A binding site made of helix, loop and strand poses a mixed chemical problem. Its nonpolar surfaces favor being covered, while its charged side chains need water or a polar partner, and a binder must accommodate both. The target here is a DUF4286 family protein from Planctomycetota, possibly one domain of a larger chain, and the binder is a nanobody. All structures and changes in binding described below come from computation, and none has been checked by measurement.

Target sequence: MNAPALYEVEATFADHTVAERWVRWMLDEHITEVCRCGATMGRLIRIDGEKVRYVAQYEFASPGQLENYLQHHAPRLRAEGASRFPLELVSYSRRTGIILRPGG

Starting nanobody: QVQLVESGGGLVQAGGSLRLSCAASGFLSPDDVVHWYRQAPGKEREWVAAILLLNSSTHYADSVKGRFTISRDNAKNTVYLQMNSLKPEDTAVYYCNVLTFLSLDVLEQYWGQGTQVTVSA

The predicted pose of the binder on its target:
């Protein structure tokens, strides 16, 4: 099985100032740590619209590598985020998938 | 199942200090986060501080940074909030909260009953 896997974390904020601190933390530290723990790439996207929303996208080499990340690393990394940004300040939605390619 | 009991609240004059305790009965995971919140009469609940149990890293709301310190004692399964340089605006009921993650999008929160802190001018 060689299809890449996708892991997305959507974050929604009520307060722009909180969001700016979260973006700084994501770009300076957290995305790099996710990649150190198995993601082959990561990026942060500001979602257009009236809500203050961002999506962190991570690619993993395979569903198995994503499962390994989710089982062995993600609990610690989610707890670290929650200790810095309590859930009253940010709402998360998470999803996983398989990356489909043309001709692939 | 975790039960939380806060203690250490009371009446203190401005400039004084108090130490709050949050005693947990039941198991706390290293991946749990312990928060302190507060709620003044007629106001929304406000986050105050957090400690990540895994590595004891701490974080604070701007309004208390430099005055409050969250800490833990693993031997007693207890988290503390040391409150120094207290101001009348710190008057509130203080709540302990434990956040634990069960799976990707499933979490649980446990709340104590609260302890009253009153700071007189």
């Amino acid at each position: 099985m060689n299809a890449p896997a996708l892991y997305e974390v959507e974050a929604t904020f009520a307060d722009h100032t909180v969001a700016e601190r979260w973006v700084r933390w994501m770009l300076d530290e957290h995305i790099t740590e996710v990649c150190r723990c198995g993601a082959t790439m990561g990026r942060l996207i500001r979602i257009d619209g009236e809500k203050v929303r961002y999506v962190a996208q991570y690619e993993f080499a395979s569903p198995g590598q994503l499962e390994n990340y989710l089982q062995h690393h993600a609990p610690r990394l989610r707890a670290e985020g929650a200790s810095r940004f309590p859930l009253e300040l940010v709402s998360y939605s998470r999803r996983t998938g398989i990356i489909l390619r043309p001709g692939g | 199942q975790v039960q939380l009991v806060e203690s250490g609240g009371g009446l203190v004059q401005a400039g004084g200090s108090l130490r709050l305790s949050c005693a947990a009965s039941g198991f706390l995971s290293p991946d749990d986060v312990v928060h302190w919140y507060r709620q003044a009469p007629g106001k929304e609940r406000e986050w105050v501080a957090a400690i990540l149990l895994l590595n004891s890293s701490t974080h604070y709301a701007d309004s208390v940074k430099g005055r409050f310190t969250i800490s833990r004692d693993n031997a007693k399964n207890t988290v503390y909030l040391q409150m120094n340089s207290l101001k009348p605006e710190d008057t509130a009921v203080y709540y302990c909260n434990v956040l634990t993650f069960l799976s990707l999008d499933v979490l649980e929160q446990y709340w104590g009953q609260g302890t009253q802190v009153t700071v007189s001018a």

Residues are numbered sequentially along each chain, without an antibody numbering scheme. Each candidate is made from, and compared with, the best design so far, called the parent.

## Candidate 1: L104W

Carrying L104W, the binder is predicted to attach to the target far more firmly. In CDR3, leucine meets the target's strand residues Y7 and R94. Tryptophan keeps both, reaches L70 and forms a backbone hydrogen bond to R78, so its broad ring plausibly spans strand and helix better. The binder's F101 gains target contacts at P75 and A79, although its D105 loses a salt bridge to R94. This candidate becomes the parent.

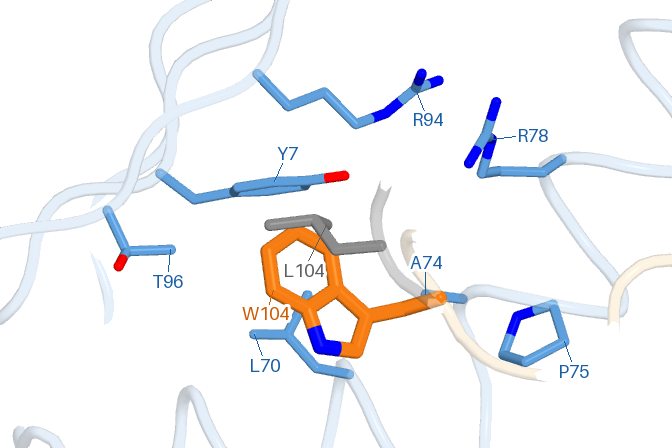
L104W near Y7, L70, R78 and R94, with the old side chain gray, the new one orange and target residues blue. In every panel, a dashed line is a polar contact in that particular model; the text follows the consensus of the predictions, so the two can differ.

## Candidate 2: L52N

If L52N is made, binding is likely to be far poorer. The CDR2 leucine rests against the target's helical A79 and E80, whereas the variant cannot be placed reliably. Asparagine presumably offers too little nonpolar surface to cover this patch. The parent stays.

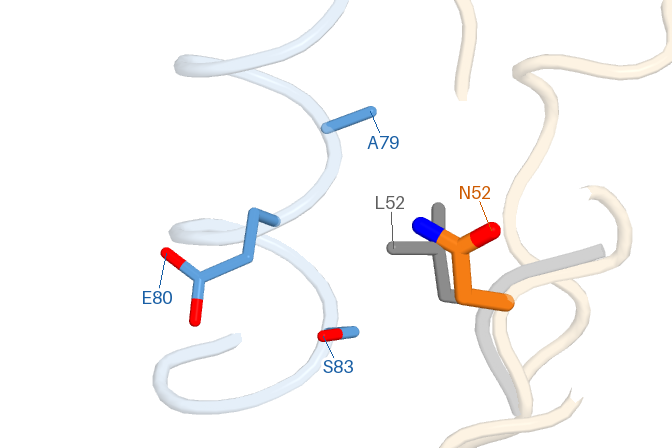
L52N overlaid on the parent's pose, near target A79, E80 and S83.

## Candidate 3: F101L/E108Y

What F101L/E108Y does, in the prediction, is reduce binding. Phenylalanine in CDR3 covers the target's P75, R78, A79 and A82, but leucine keeps only R78 and A79. Position 108 has no lasting contact in either form. Thinner coverage of the helix may be responsible, though the replacements are not separated. Neither is kept.

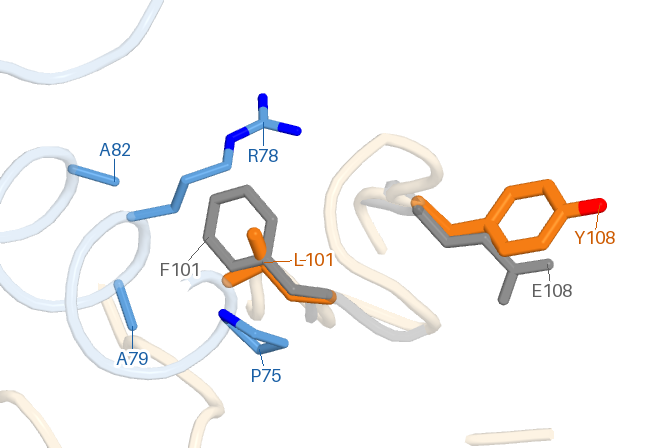
F101L/E108Y, with target P75, R78, A79 and A82.

## Candidate 4: D31Q/H59Y

D31Q/H59Y is a large predicted loss for binding. In the parent, D31 of CDR1 only grazes the target's P75, R76 and A79, while H59 of CDR2 lies against S83 and R84. The variant has no dependable pose and is discarded. The longer tyrosine might crowd the helix end, but either replacement could be responsible.

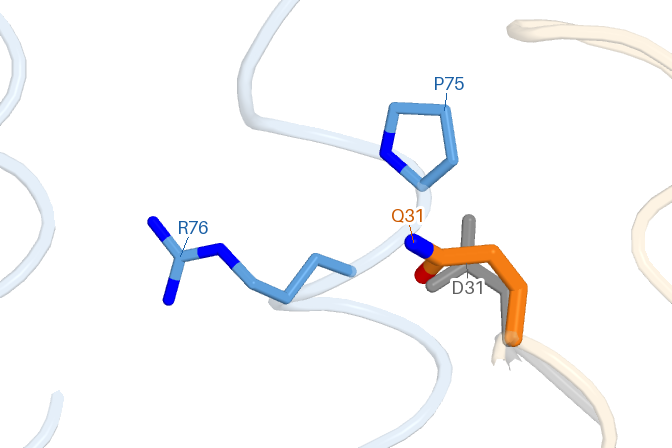
D31Q overlaid on the parent's pose, near target P75 and R76.

## Candidate 5: D31E/L52Y

In this binder, D31E/L52Y is expected to reduce binding sharply. No credible complex emerges, and the parent stands. Glutamate retains the charge at a marginal contact, whereas tyrosine puts a rigid ring where leucine meets the target's A79 and E80. Crowding at 52 is therefore a reasonable, though unisolated, explanation.

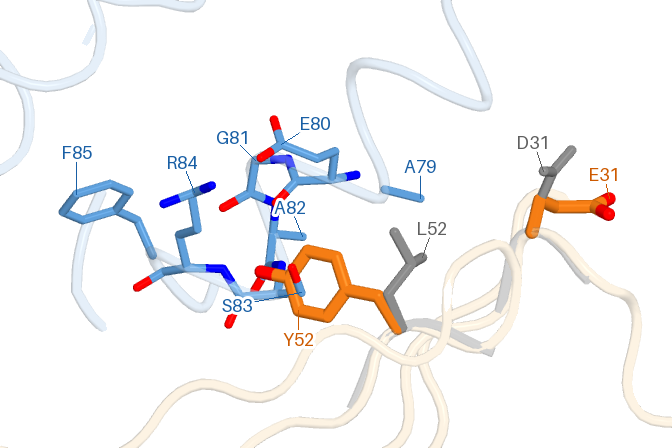
L52Y/D31E overlaid on the parent's pose, along target residues A79 to F85.

## Candidate 6: V106S

Carrying V106S, the binder should attach with about equal firmness, by prediction. The CDR3 valine merely brushes the target's R78, while serine makes a backbone hydrogen bond to it. The binder's S103 also bonds to R78 and W104 reaches T96, but framework R45 loses its salt bridge to the target's E88. These changes may offset one another, and the parent is retained.

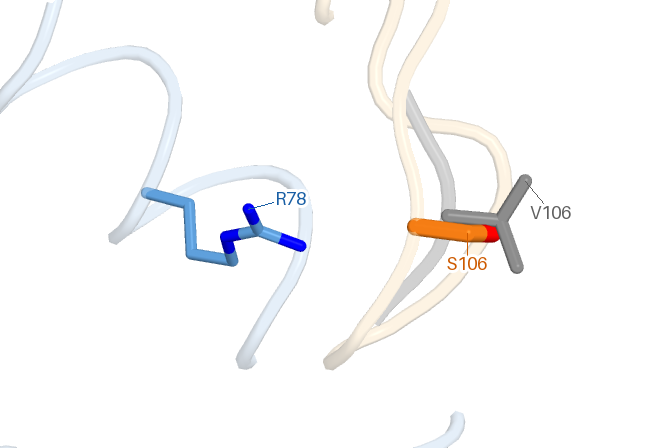
V106S beside target R78.

## Candidate 7: F101I/L107Q

If F101I/L107Q is made, binding is likely to be better. Isoleucine gives up the target's A82 but keeps P75, R78 and A79. At 107 in CDR3, leucine scarcely reaches R78 and L87, whereas glutamine hydrogen-bonds to the first and rests on the second. Its amide suits an arginine, and its methylenes suit a leucine.

The binder's D31 also settles against P75, S103 forms a backbone hydrogen bond to R78, and W104 reaches T96. Neither replacement can be credited alone, and both enter the new parent.

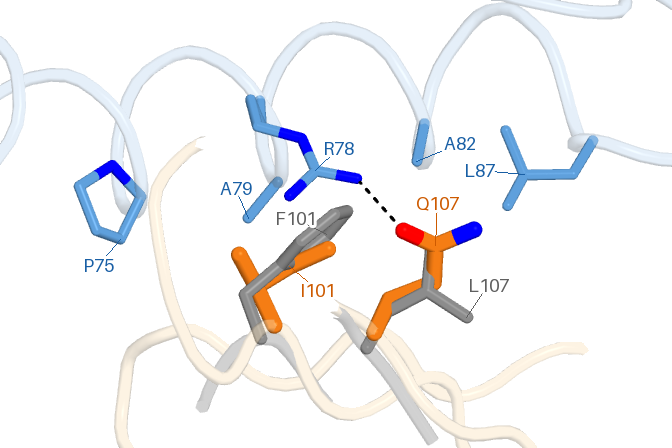
F101I/L107Q, with target P75, R78, A79, A82 and L87.

## Candidate 8: A50L

What A50L does, computationally, is reduce binding severely. The CDR2 alanine sits against the target's S83, and with leucine no convincing pose is found. There is probably little room for more than a methyl group here, so alanine stays.

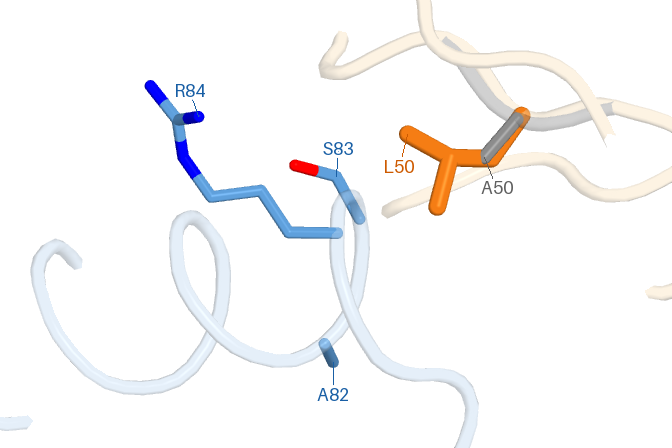
A50L overlaid on the parent's pose, near target A82, S83 and R84.

## Candidate 9: H35F/Q109H

H35F/Q109H is a large modelled loss for binding. Phenylalanine in CDR1 keeps histidine's contact with the target's P86 and adds A82, while H109 in CDR3 newly meets L87. However, the binder's Q107 loses L87, and its D62 loses a salt bridge to the target's R21.

The contacts do not readily explain so large a decline. Histidine's polarity may matter, since H35 hydrogen-bonds to the A82 backbone in the starting design and phenylalanine cannot. The pair is dropped.

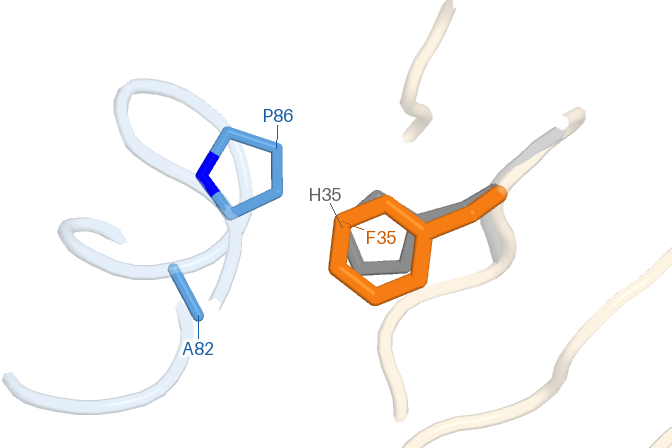
H35F beside target A82 and P86.

## Candidate 10: L99H/D105S

In this binder, L99H/D105S is predicted to weaken binding greatly. Of these CDR3 residues, L99 lies against the target's L87, while D105 only skims R78. The variant lacks a trustworthy pose and is set aside. Polar histidine may spoil the pairing of two leucines, although the lost charge at 105 could contribute.

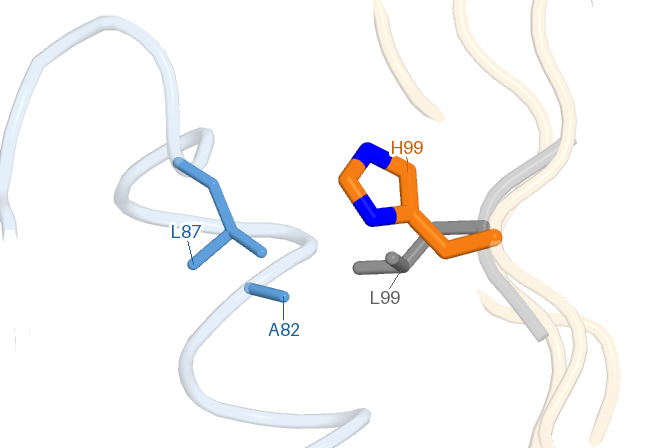
L99H overlaid on the parent's pose, near target A82 and L87.

## Candidate 11: D31F/H59L

Carrying D31F/H59L, the binder is expected to attach less firmly. Phenylalanine extends the contact at 31 from the target's P75 to R76, but leucine at 59 keeps only R84 and abandons S83. The bridge from binder D62 to R21 also disappears. The losses may outweigh the added contact, and the parent is unchanged.

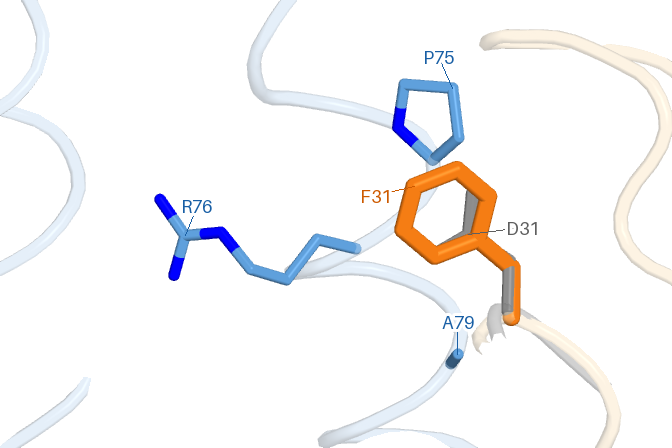
D31F near target P75, R76 and A79.

## Candidate 12: L54M/W104F

If L54M/W104F is made, binding is likely to be poorer. Methionine in CDR2 meets the target's R76 as leucine does. F104 retains Y7, L70, R94 and T96 and adds R95, but lacks the backbone hydrogen bond to R78. The smaller ring may hold the loop less well against the helix, though an effect of methionine is not excluded. Neither is adopted.

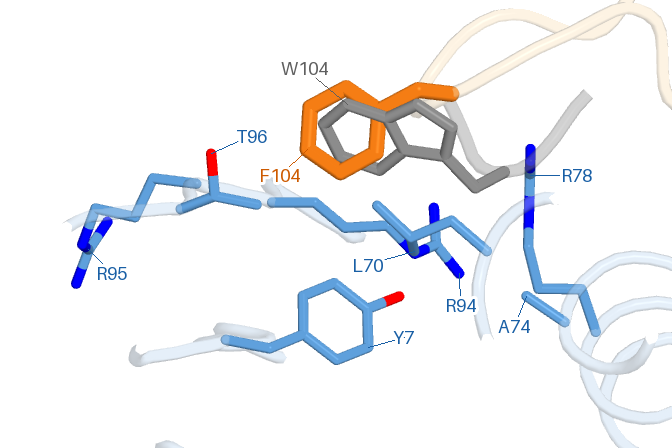
W104F among target Y7, L70, R78, R94, R95 and T96.

## Candidate 13: L99I/V106L

What L99I/V106L does to predicted binding is reduce it. Isoleucine still touches the target's L87, and L106 turns a faint contact with R78 into a backbone hydrogen bond, while binder D62 loses its bridge to R21. These contacts leave the result largely unexplained, although isoleucine's branching near the backbone might fit less well. The parent remains.

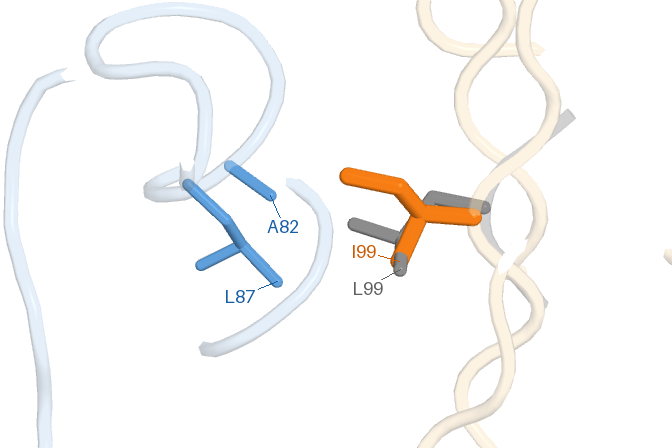
L99I near target A82 and L87.

## Candidate 14: V33M/H35M

V33M/H35M is a large computed loss for binding. In CDR1, M33 keeps the target's S83 but exchanges A79 for A82, and M35 nearly loses P86. The binder's H59 gains a hydrogen bond to S83, while D62 loses its bridge to R21. Two flexible chains seem to fit less snugly than compact valine and flat histidine. Both are rejected.

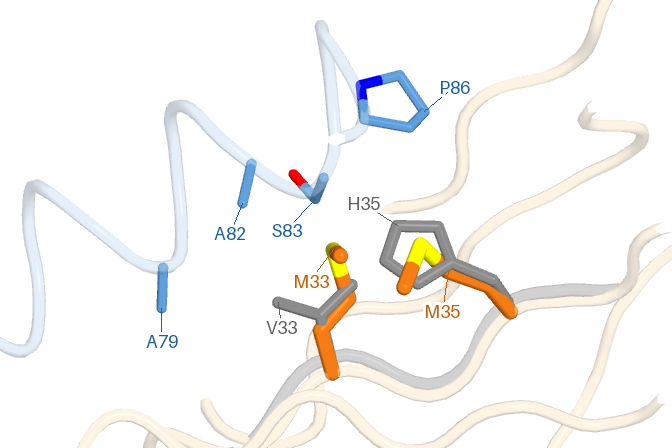
V33M/H35M, with target A79, A82, S83 and P86.

## Candidate 15: V33Y/I101T

In this binder, V33Y/I101T sharply reduces predicted binding. The parent's V33 covers the target's A79 and S83, and I101 covers P75, R78 and A79, but the variant has no reliable placement. Tyrosine may be too bulky, threonine too small and polar, or both. The parent is kept.

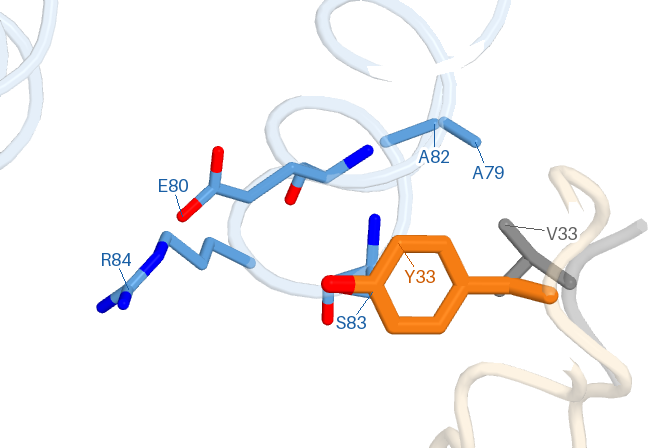
V33Y overlaid on the parent's pose, near target A79, E80, A82, S83 and R84.

## Candidate 16: S103G

Carrying S103G, the binder is predicted to attach with about equal firmness. Serine and glycine at this CDR3 position both make a backbone hydrogen bond to the target's R78, which suggests that the hydroxyl adds little. With no clear advantage to glycine, serine stays.

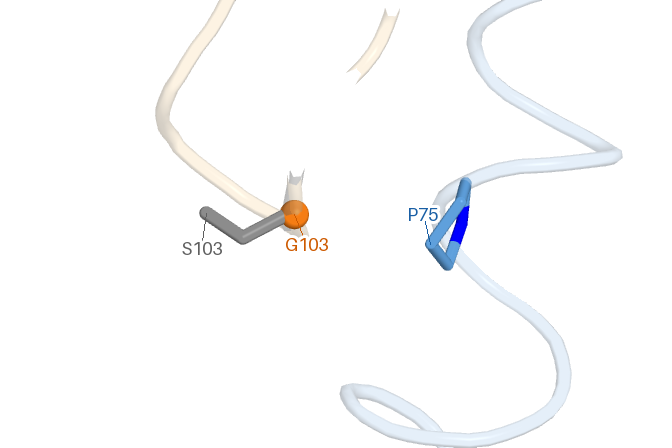
S103G near target P75.

## Candidate 17: L52R/L99I

If L52R/L99I is made, binding is likely to be far poorer. The parent's leucines cover the target's A79 and E80 (from 52) and L87 (from 99), but no dependable complex forms with the replacements, and neither is kept. Arginine might in principle pair with E80, yet its long, charged chain probably suits A79 poorly. L99I is compatible with a pose in candidate 13, which points toward position 52 without isolating it.

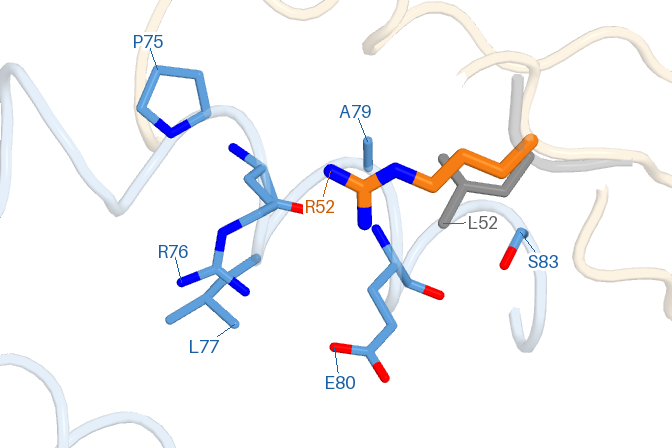
L52R overlaid on the parent's pose, near target R76, A79, E80 and S83.

## Candidate 18: D31F/D32S

What D31F/D32S does, in the model, is boost binding. Where aspartate meets only the target's P75, F31 also meets R76, and an aromatic face suits both a proline ring and an arginine. Position 32 in CDR1 makes no steady contact before or after. The bridge from binder D62 to R21 is lost, so it appears dispensable.

D31F also occurs in the weaker candidate 11, so H59L may be costly there, D32S helpful here, or both. This pair is carried forward.

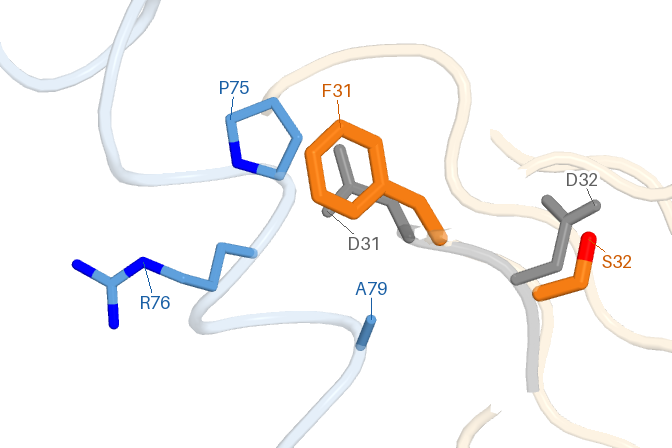
D31F/D32S, with target P75, R76 and A79.

## What the target asks of a binder

The best design overall is candidate 18, which carries D31F/D32S/F101I/W104L's reverse, L104W, and L107Q. Its modelled interface is confident, and it is predicted to bind far better than the starting nanobody.

Final nanobody: QVQLVESGGGLVQAGGSLRLSCAASGFLSPFSVVHWYRQAPGKEREWVAAILLLNSSTHYADSVKGRFTISRDNAKNTVYLQMNSLKPEDTAVYYCNVLTILSWDVQEQYWGQGTQVTVSA

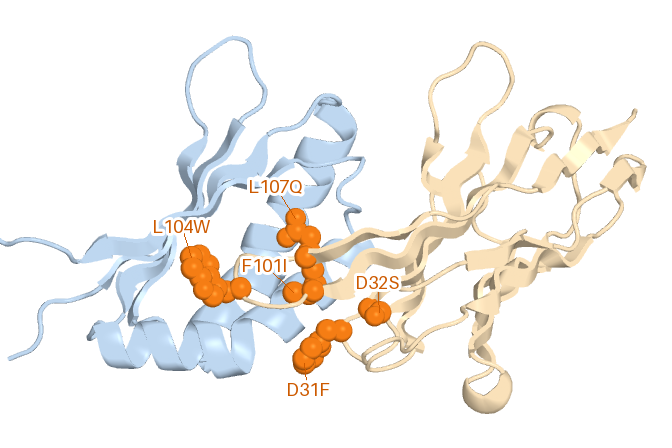
The final complex, with the target pale blue, the binder pale orange and side chains that differ from the start as orange spheres.

The predictions favor a large aromatic residue at binder position 104, with tryptophan covering the target's Y7, L70, R94 and T96. Along the target helix from P75 to R84, they favor closely fitted nonpolar groups: a small A50, a compact V33, and aliphatic L52, L54 and I101, with room for F31 at the edge. The target's R78 takes hydrogen bonds from Q107 and the CDR3 backbone, while the side chains at 103 and 106 tolerate some change.

Histidines are best retained at binder position 35, by the A82 backbone and P86, and at 59, by S83 and R84. In the target's loop, L87 is met by L99 and Q107, P86 and L89 by framework W47, and E88 by Y37, W111 and a salt bridge from R45. Several of these preferences rest on paired replacements or untested contacts and remain tentative. The predictions most clearly disfavor added bulk at 50 and polar replacements at 52, and they also caution against enlarging 33 or disturbing the leucine at 99.